# Side-chain replacements in an antibody Fv against a bacterial DUF302 protein

Target, a bacterial DUF302 domain-containing protein: MQYIETSTKSVQEVVDTIKQIAPKYKFGVLNVSNMKEILNSKGFDFKEECQIIDICNPSIANDFLSADIAIACVLPCKITVYTQDNETMIILNSLVQLVDDVNPDLVEVAQNAQEELLKIIDEAK

Starting Fv: VH: EVQLVQSGAEVKKPGASVKVSCKASGYTFTIYWLHWVRQAPGQGLEWIGGILPVNGRTKYRRKFQGRVTMTADTSTSTVYMELSSLRSEDTAVYYCTRLKFLPYENQGTYWGQGTLVTVSS VL: DVQVTQSPSSLSASVGDRVTITCRSSQSALFIAGYDFLSWYLHKPGKAPQLLIYGASNRESGVPDRFSGSGSGTDFTLTISSLQPEDFATYYCLQRHKLLNTFGQGTKVEIK

In silico complex, binder last:
């Protein structure tokens, strides 16, 4: 299940706003992959904006990894901001569903993280 | 505010089935387990089972396995519990609830108002 | 199946008494260091159950500090340090193990 929002801001504006907002929720942005820039640097003519944000709350990540280090396969959380039909789109995959597929005992940790990520997206959009 | 609103009381004959609904509001329906708990007259609380709406995963207490079915409709934020092959000992108040076990701030405990199911000849 | 046994099944007490209720499980409730899948509920006739303690020892918001929980693994205790008139009720522990939830049989606390 995916959570999808739209924005009248540009992709870069949304990404910059997420970076500004995330610390209020105790999240840090670990990395942003600009897929348009990456693909164009490899010689492709990729026209859409697509930026992938790796985002992490260290306390929540510690709880996840301490309980089951194998859960790292679905971490860090990813927020993707991209263009589609001249609209800015923001997508987050259901962390609860991803975690339930790997370790169902961690779902309650995932619920907390996902609620905070949805608040970040709602404020940034 | 979180609300869990259940369907009304039911009277059934032995051998019939009953389907109780629980409509949720005020929270992200898909990501929280919703549980069914009953209390028969003079008895303690008994967990029946639960469902995680995002993927429809269910868990049932062994005693109810084969007689209970739980489903979720994400378009209406509603969970259903169907109990079949009813007996007089299934007479109880049935609650839907979100249970809490861990110290995360966005986890709360909420209970529906209860649905009386009476099974009698 | 997980067996969850409360002791005692009932008790009589006076206002001001210290009350201790135990909950023992056939399966460990331990999740990670400092967290157990164990909660305590208060239940009065005609009302929904009220959460008192979660994670074995964490008091729910709005619950008086006379309520405390302790224990880990398979053995847990609810303590009421000074019983008040509103505390006469039935108390349940609730444990989760591998997504299965099990209530204890309950402990009825009655006025002496």
């Amino acid at each position: 299940m995916q959570y999808i929002e739209t924005s009248t801001k540009s992709v870069q504006e949304v990404v910059d706003t997420i970076k500004q907002i995330a610390p209020k929720y105790k999240f840090g942005v670990l990395n942003v992959s600009n897929m348009k820039e990456i693909l164009n640097s490899k010689g492709f003519d990729f026209k859409e904006e697509c930026q992938i944000i790796d985002i992490c709350n260290p306390s929540i990540a510690n709880d996840f990894l301490s309980a089951d280090i194998a859960i790292a396969c679905v971490l860090p959380c990813k927020i993707t901001v991209y263009t589609q039909d001249n609209e800015t789109m923001i997508i987050l995959n259901s962390l609860v569903q991803l975690v339930d597929d790997v370790n169902p005992d961690l779902v309650e940790v995932a619920q907390n993280a996902q609620e905070e990520l949805l608040k970040i997206i709602d404020e940034a959009k | 505010e979180v609300q869990l609103v259940q369907s009304g009381a039911e009277v059934k004959k032995p051998g019939a089935s009953v389907k109780v609904s629980c409509k949720a509001s005020g929270y992200t329906f898909t990501i929280y387990w919703l549980h069914w708990v009953r209390q028969a007259p003079g008895q303690g609380l008994e967990w029946i089972g639960g469902i995680l709406p995002v993927n429809g995963r269910t868990k049932y207490r062994r005693k109810f396995q084969g007689r209970v079915t739980m489903t979720a409709d994400t378009s209406t934020s509603t969970v259903y519990m169907e109990l079949s092959s009813l007996r007089s000992e299934d007479t109880a108040v049935y609650y839907c609830t979100r249970l809490k076990f861990l110290p995360y701030e966005n986890q709360g405990t909420y209970w529906g108002q209860g649905t009386l199911v009476t099974v009698s000849s | 199946d997980v067996q969850v046994t409360q002791s005692p099944s009932s008790l009589s007490a006076s206002v001001g008494d210290r009350v201790t209720i135990t909950c023992r499980s056939s399966q460990s409730a331990l999740f990670i260091a400092g967290y157990d899948f164990l909660s305590w509920y208060l239940h009065k006739p005609g009302k929904a159950p009220q959460l008192l303690i979660y994670g074995a020892s964490n008091r729910e918001s709005g619950v008086p500090d006379r309520f405390s929980g302790s224990g880990s693994g398979t053995d847990f205790t609810l303590t009421i340090s000074s019983l008040q008139p509103e505390d006469f009720a039935t108390y349940y522990c609730l444990q989760r193990h591998k997504l299965l939830n099990t209530f204890g049989q309950g402990t009825k606390v009655e006025i002496k």

The site is largely helical. It mixes acidic residues (D63, D100, E108, E115) with nonpolar ones (V96, L106, V109) and extends to M1 and Y3. Binder residues carry the prefix H: (heavy) or L: (light), and target residues have none. Numbering is sequential along each chain.

All structures and effects are computed rather than measured, resting on a model's assessment of each predicted interface. Each variant is built on and compared with the baseline, the best design so far.

## H:Y104R/H:Q107L

The CDR-H3 variant H:Y104R/H:Q107L is a poorer predicted binder than the starting Fv. H:Y104 hydrogen-bonds to D63 and lies against E108, V109 and N112, whereas arginine offers only a salt bridge to D63. Leucine gives up the hydrogen bonds from H:Q107 to Q111 and the E108 backbone, and neighboring loop residues lose contact too. Either replacement could be responsible.

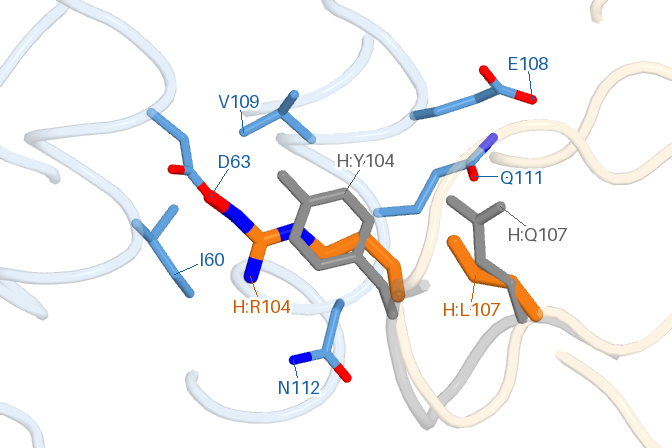
H:Y104R/H:Q107L near D63, E108 and Q111, with old side chains gray, new ones orange and target residues blue. Here and below, any dashes link polar atoms that lie close in one sampled model; the description keeps to bonds found in a majority of the models.

## H:L52N

H:L52N, in CDR-H2, is predicted to improve binding and enters the baseline. Leucine rests against V96 and D100, which asparagine only grazes. Elsewhere, H:L102 gains a backbone hydrogen bond to E108, H:T28 trades its bond to E115 for contact with L118, and H:I31 leaves V96. A polar amide may suit the charged D100 better than a hydrocarbon does.

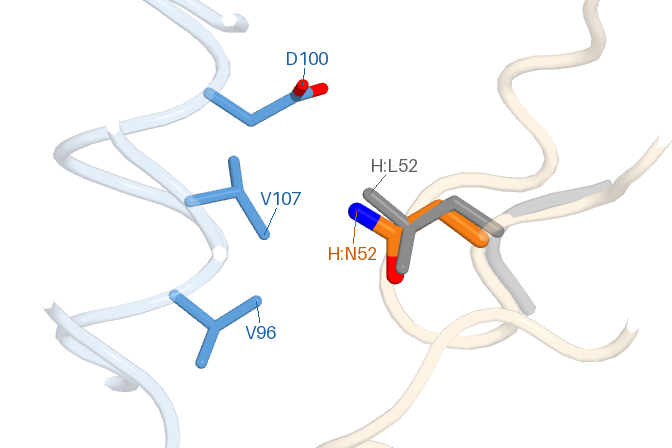
H:L52N beside V96, D100 and V107.

## H:Y104L

Predicted affinity decreases with H:Y104L. Leucine still touches V109, and its backbone bonds to N112, but it cannot replace the tyrosine's hydrogen bond to D63. H:F101 and H:L102 also lose backbone bonds to E108, suggesting that the effect spreads along CDR-H3.

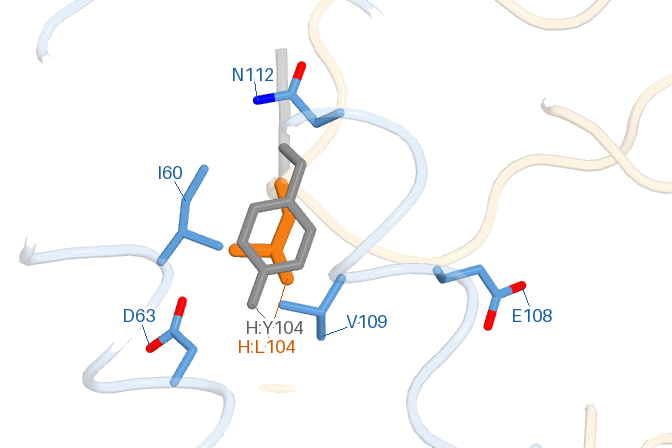
H:Y104L with D63, V109 and N112.

## H:Y32L

H:Y32L, in CDR-H1, scores far below the baseline. Tyrosine lies against Q111 and E115 and hydrogen-bonds to the latter, while leucine reaches only Q111. Nearby, H:T28 and H:T30 lose packing against Y3, L118 and M1. The tyrosine probably both holds E115 and helps seat the loop.

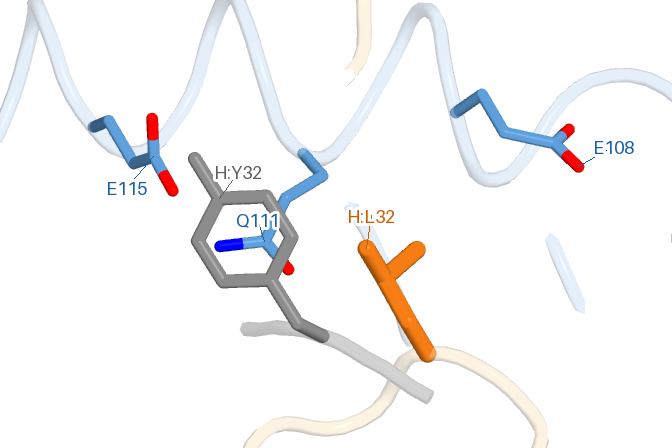
H:Y32L beside Q111 and E115.

## H:V54H/L:I32W

Together, H:V54H/L:I32W are predicted to impair binding severely. In the baseline, the CDR-H2 valine meets M1 and Q97, and the CDR-L1 isoleucine meets D63 and A67. The variant cannot be placed reliably on the target, so its contacts are unknown. Crowding by either larger ring is only a possibility.

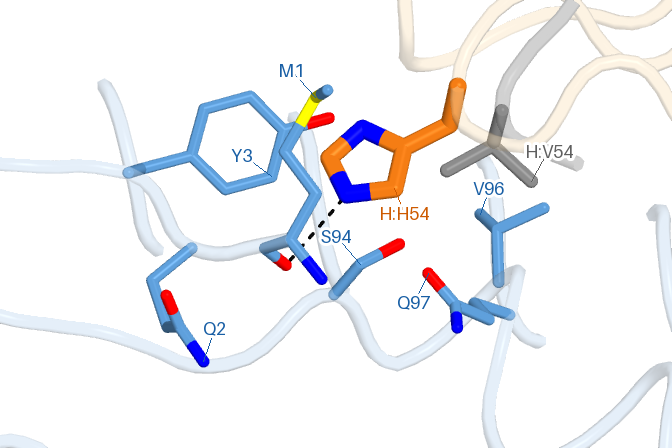
H:V54H among M1, Y3, S94 and Q97.

## H:I31L

The CDR-H1 replacement H:I31L is predicted to be harmful. Leucine preserves the backbone hydrogen bond to Q111 and the contacts with Q114 and E115, while exchanging packing against Q111 for L118. This small shift does not readily explain the loss.

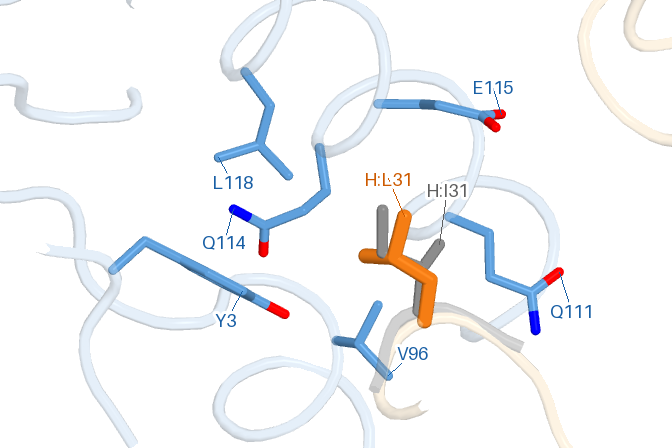
H:I31L near Q111, Q114, E115 and L118.

## L:F37R/L:R96K

Predicted affinity increases with L:F37R/L:R96K, and both replacements are carried forward. In CDR-L1, phenylalanine hardly reaches D105 and E108, but arginine forms salt bridges with both. In CDR-L3, lysine retains the bridge to E108 and also packs against it. Added positive charge at this acidic patch plausibly outweighs the loss of CDR-H3 backbone bonds to E108, although neither replacement is tested alone.

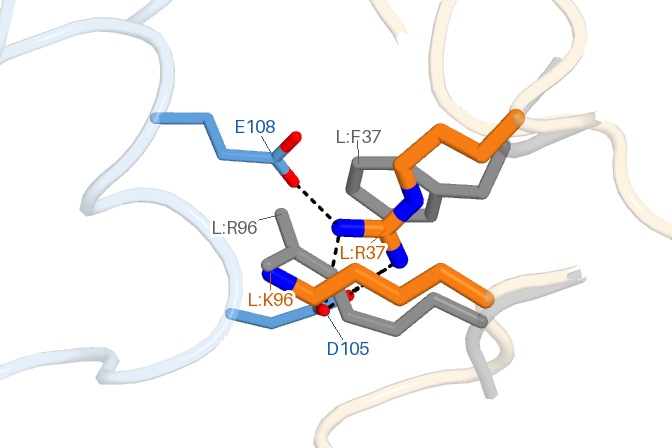
L:F37R/L:R96K facing D105 and E108.

## L:F31L

L:F31L is predicted to be harmless but brings no gain, so the baseline stands. The CDR-L1 phenylalanine spans D105, L106 and V109, while leucine touches only L106. The ring's wider coverage appears dispensable, or is offset by a new bond from L:R37 to the D105 backbone.

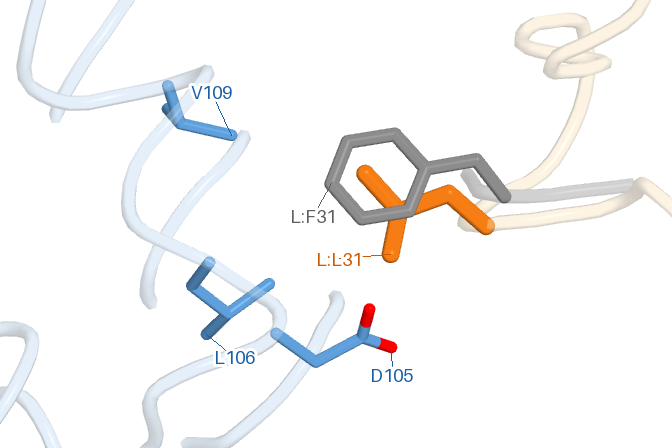
L:F31L with D105, L106 and V109.

## H:Y32T/H:Y104V

H:Y32T/H:Y104V is a much poorer predicted binder. Threonine touches and hydrogen-bonds to Q111 but abandons E115. Valine loses the bond to D63 and only skims I60, V109 and N112, where tyrosine makes close contact. The effects cannot be separated, though both positions also suffer when changed singly to leucine.

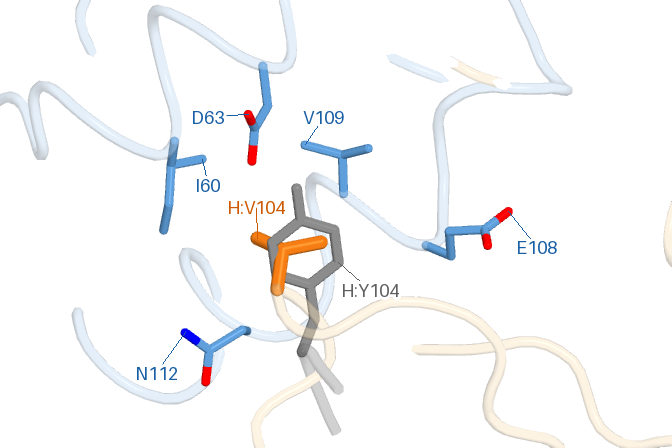
H:Y104V near I60, D63, V109 and N112.

## H:N52L

The reversion H:N52L scores below the baseline. Leucine regains its packing against V96 and D100, and H:T28 returns from L118 to E115. Asparagine is thus preferred in both backgrounds despite touching the target less, perhaps because covering a carboxylate with a nonpolar group is costly.

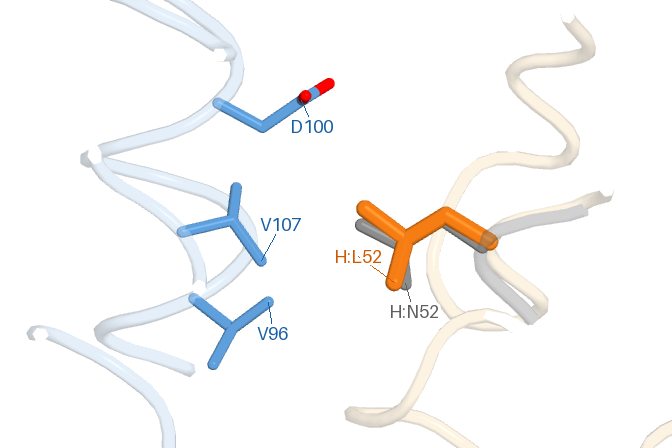
H:N52L beside V96, D100 and V107.

## H:V54H/H:Y104I

With H:V54H/H:Y104I, predicted affinity decreases sharply. Histidine keeps the valine's contacts with M1 and Q97 and adds a hydrogen bond to S94, but H:T28 and H:T30 lose packing against Y3 and M1. Isoleucine sustains none of the tyrosine's contacts, including the bond to D63. Both variants containing H:V54H fare badly, yet neither isolates it.

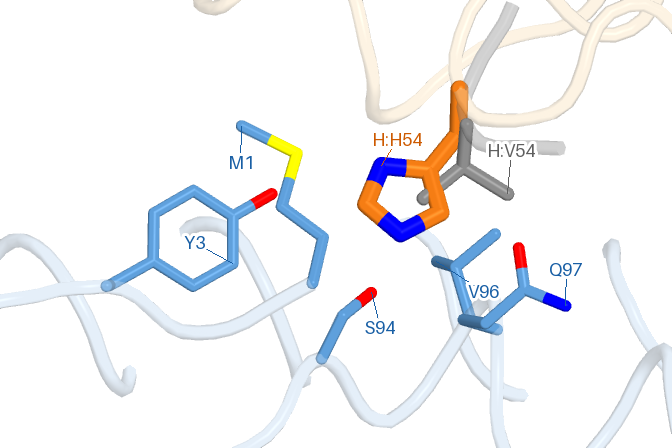
H:V54H with M1, S94 and Q97.

## L:K96E

The charge reversal L:K96E leaves predicted affinity about unchanged and is not adopted. Glutamate puts negative charge near D105 and E108, and both this position and L:R37 lose their salt bridges to E108. Restored backbone bonds from H:F101 and H:L102 to E108 may compensate. A positive charge at L:96 therefore seems optional.

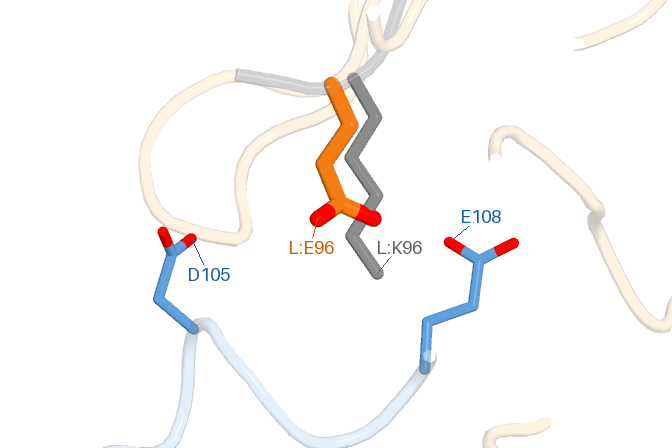
L:K96E facing D105 and E108.

## H:Y104P/L:F31M

H:Y104P/L:F31M scores level with the baseline, which is retained. Proline touches only N112, giving up I60, D63 and V109, and methionine makes no lasting contact in place of the phenylalanine's. CDR-L1 adjusts, with L:I32 meeting L106 and L:A33 taking over at D63. The contacts do not clearly explain why this pair is tolerated when earlier H:Y104 variants are not.

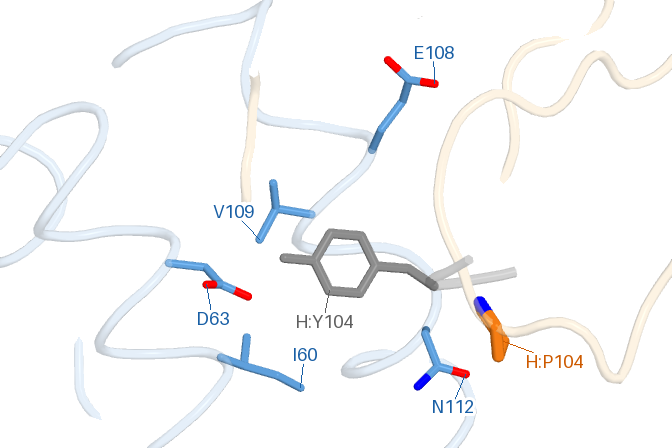
H:Y104P near D63, V109 and N112.

## H:W33I/H:V54P

H:W33I/H:V54P is a better predicted binder and becomes the baseline. In CDR-H1, isoleucine settles against V107, which tryptophan only brushes. Proline keeps the valine's contacts with M1 and Q97. Around it, H:N52 now hydrogen-bonds to D100 and H:N55 meets Q97, while L:R37 gains a bond to the D105 backbone. A closer nonpolar fit, a stiffer CDR-H2 or both could account for the gain.

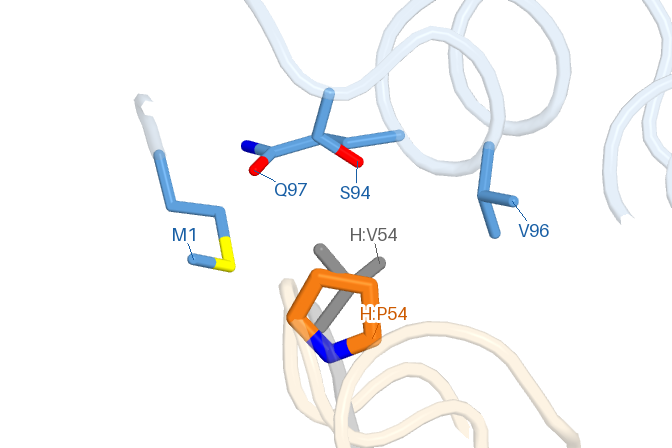
H:V54P among M1, S94, V96 and Q97.

## L:L99Y

L:L99Y, in CDR-L3, is predicted to impair binding. Leucine sits against P104, whereas tyrosine finds no stable partner on the target. This small nonpolar contact appears to suit the more compact side chain.

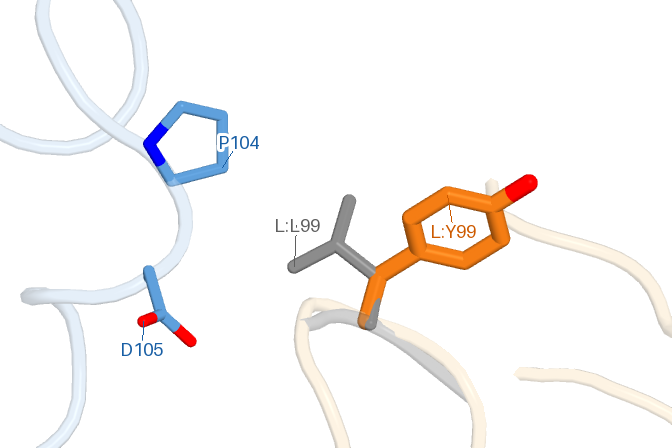
L:L99Y beside P104 and D105.

## H:Y104E/H:N106E

The CDR-H3 pair H:Y104E/H:N106E scores below the baseline. H:E104 loses the tyrosine's packing and places a negative charge beside D63, formerly a hydrogen-bond partner. H:E106 gives up the asparagine's contact with E115 and bond to E116, and L:R37 loses its bridge to E108. Repulsion and lost contacts probably both contribute.

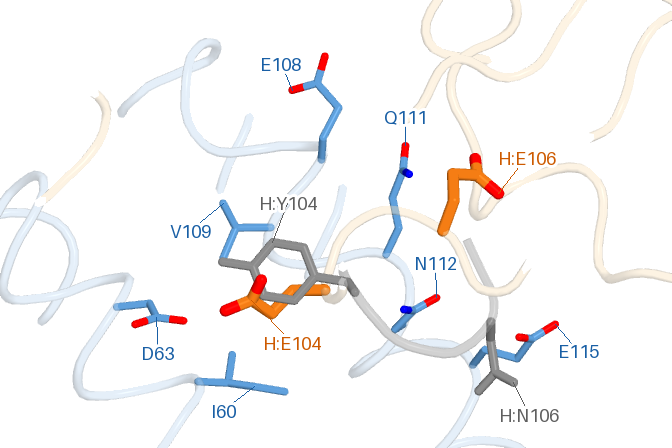
H:Y104E/H:N106E near D63, E108, N112 and E115.

## The resulting design

The best design carries H:W33I/H:L52N/H:V54P/L:F37R/L:R96K and is a far better predicted binder than the starting Fv, with a confidently modelled interface.

Final sequence: VH: EVQLVQSGAEVKKPGASVKVSCKASGYTFTIYILHWVRQAPGQGLEWIGGINPPNGRTKYRRKFQGRVTMTADTSTSTVYMELSSLRSEDTAVYYCTRLKFLPYENQGTYWGQGTLVTVSS VL: DVQVTQSPSSLSASVGDRVTITCRSSQSALFIAGYDRLSWYLHKPGKAPQLLIYGASNRESGVPDRFSGSGSGTDFTLTISSLQPEDFATYYCLQKHKLLNTFGQGTKVEIK

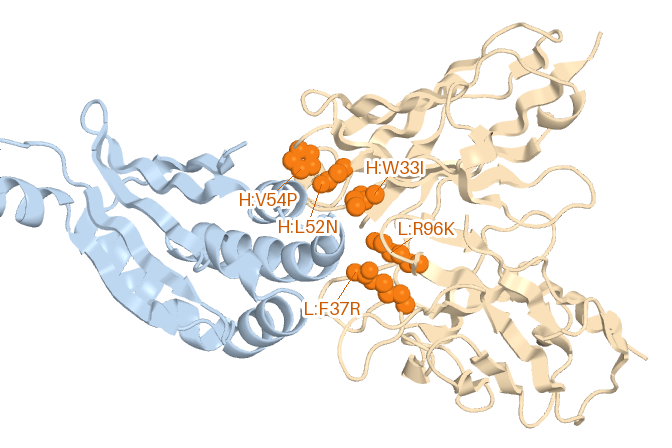
The final complex, with the target pale blue, the binder pale orange and side chains that differ from the start as orange spheres.

## What the target wants from a binder

The predictions favor hydrogen-bond donors and selectively placed positive charge against the target's acidic residues. The clearest case is tyrosine at H:32, reaching E115. At D100, they prefer asparagine to leucine at H:52, alongside the unvaried H:N55 and H:R57. At D105 and E108, they favor L:R37 introduced together with L:K96, though L:96 tolerates charge reversal. Tyrosine is the safest choice at H:104, spanning D63, V109 and N112; only proline, paired with L:F31M, matches it.

At the nonpolar contacts, the predictions favor compact side chains: the H:I33/H:P54 pair against V107 and M1, and leucine at L:99 against P104. Isoleucine is preferred to leucine at H:31, while L:31 is more permissive.

They argue against shortening H:Y32 and against tyrosine at L:99. On the evidence of paired replacements only, they also disfavor larger rings at H:54 and L:32, and added glutamates where CDR-H3 faces this acidic surface.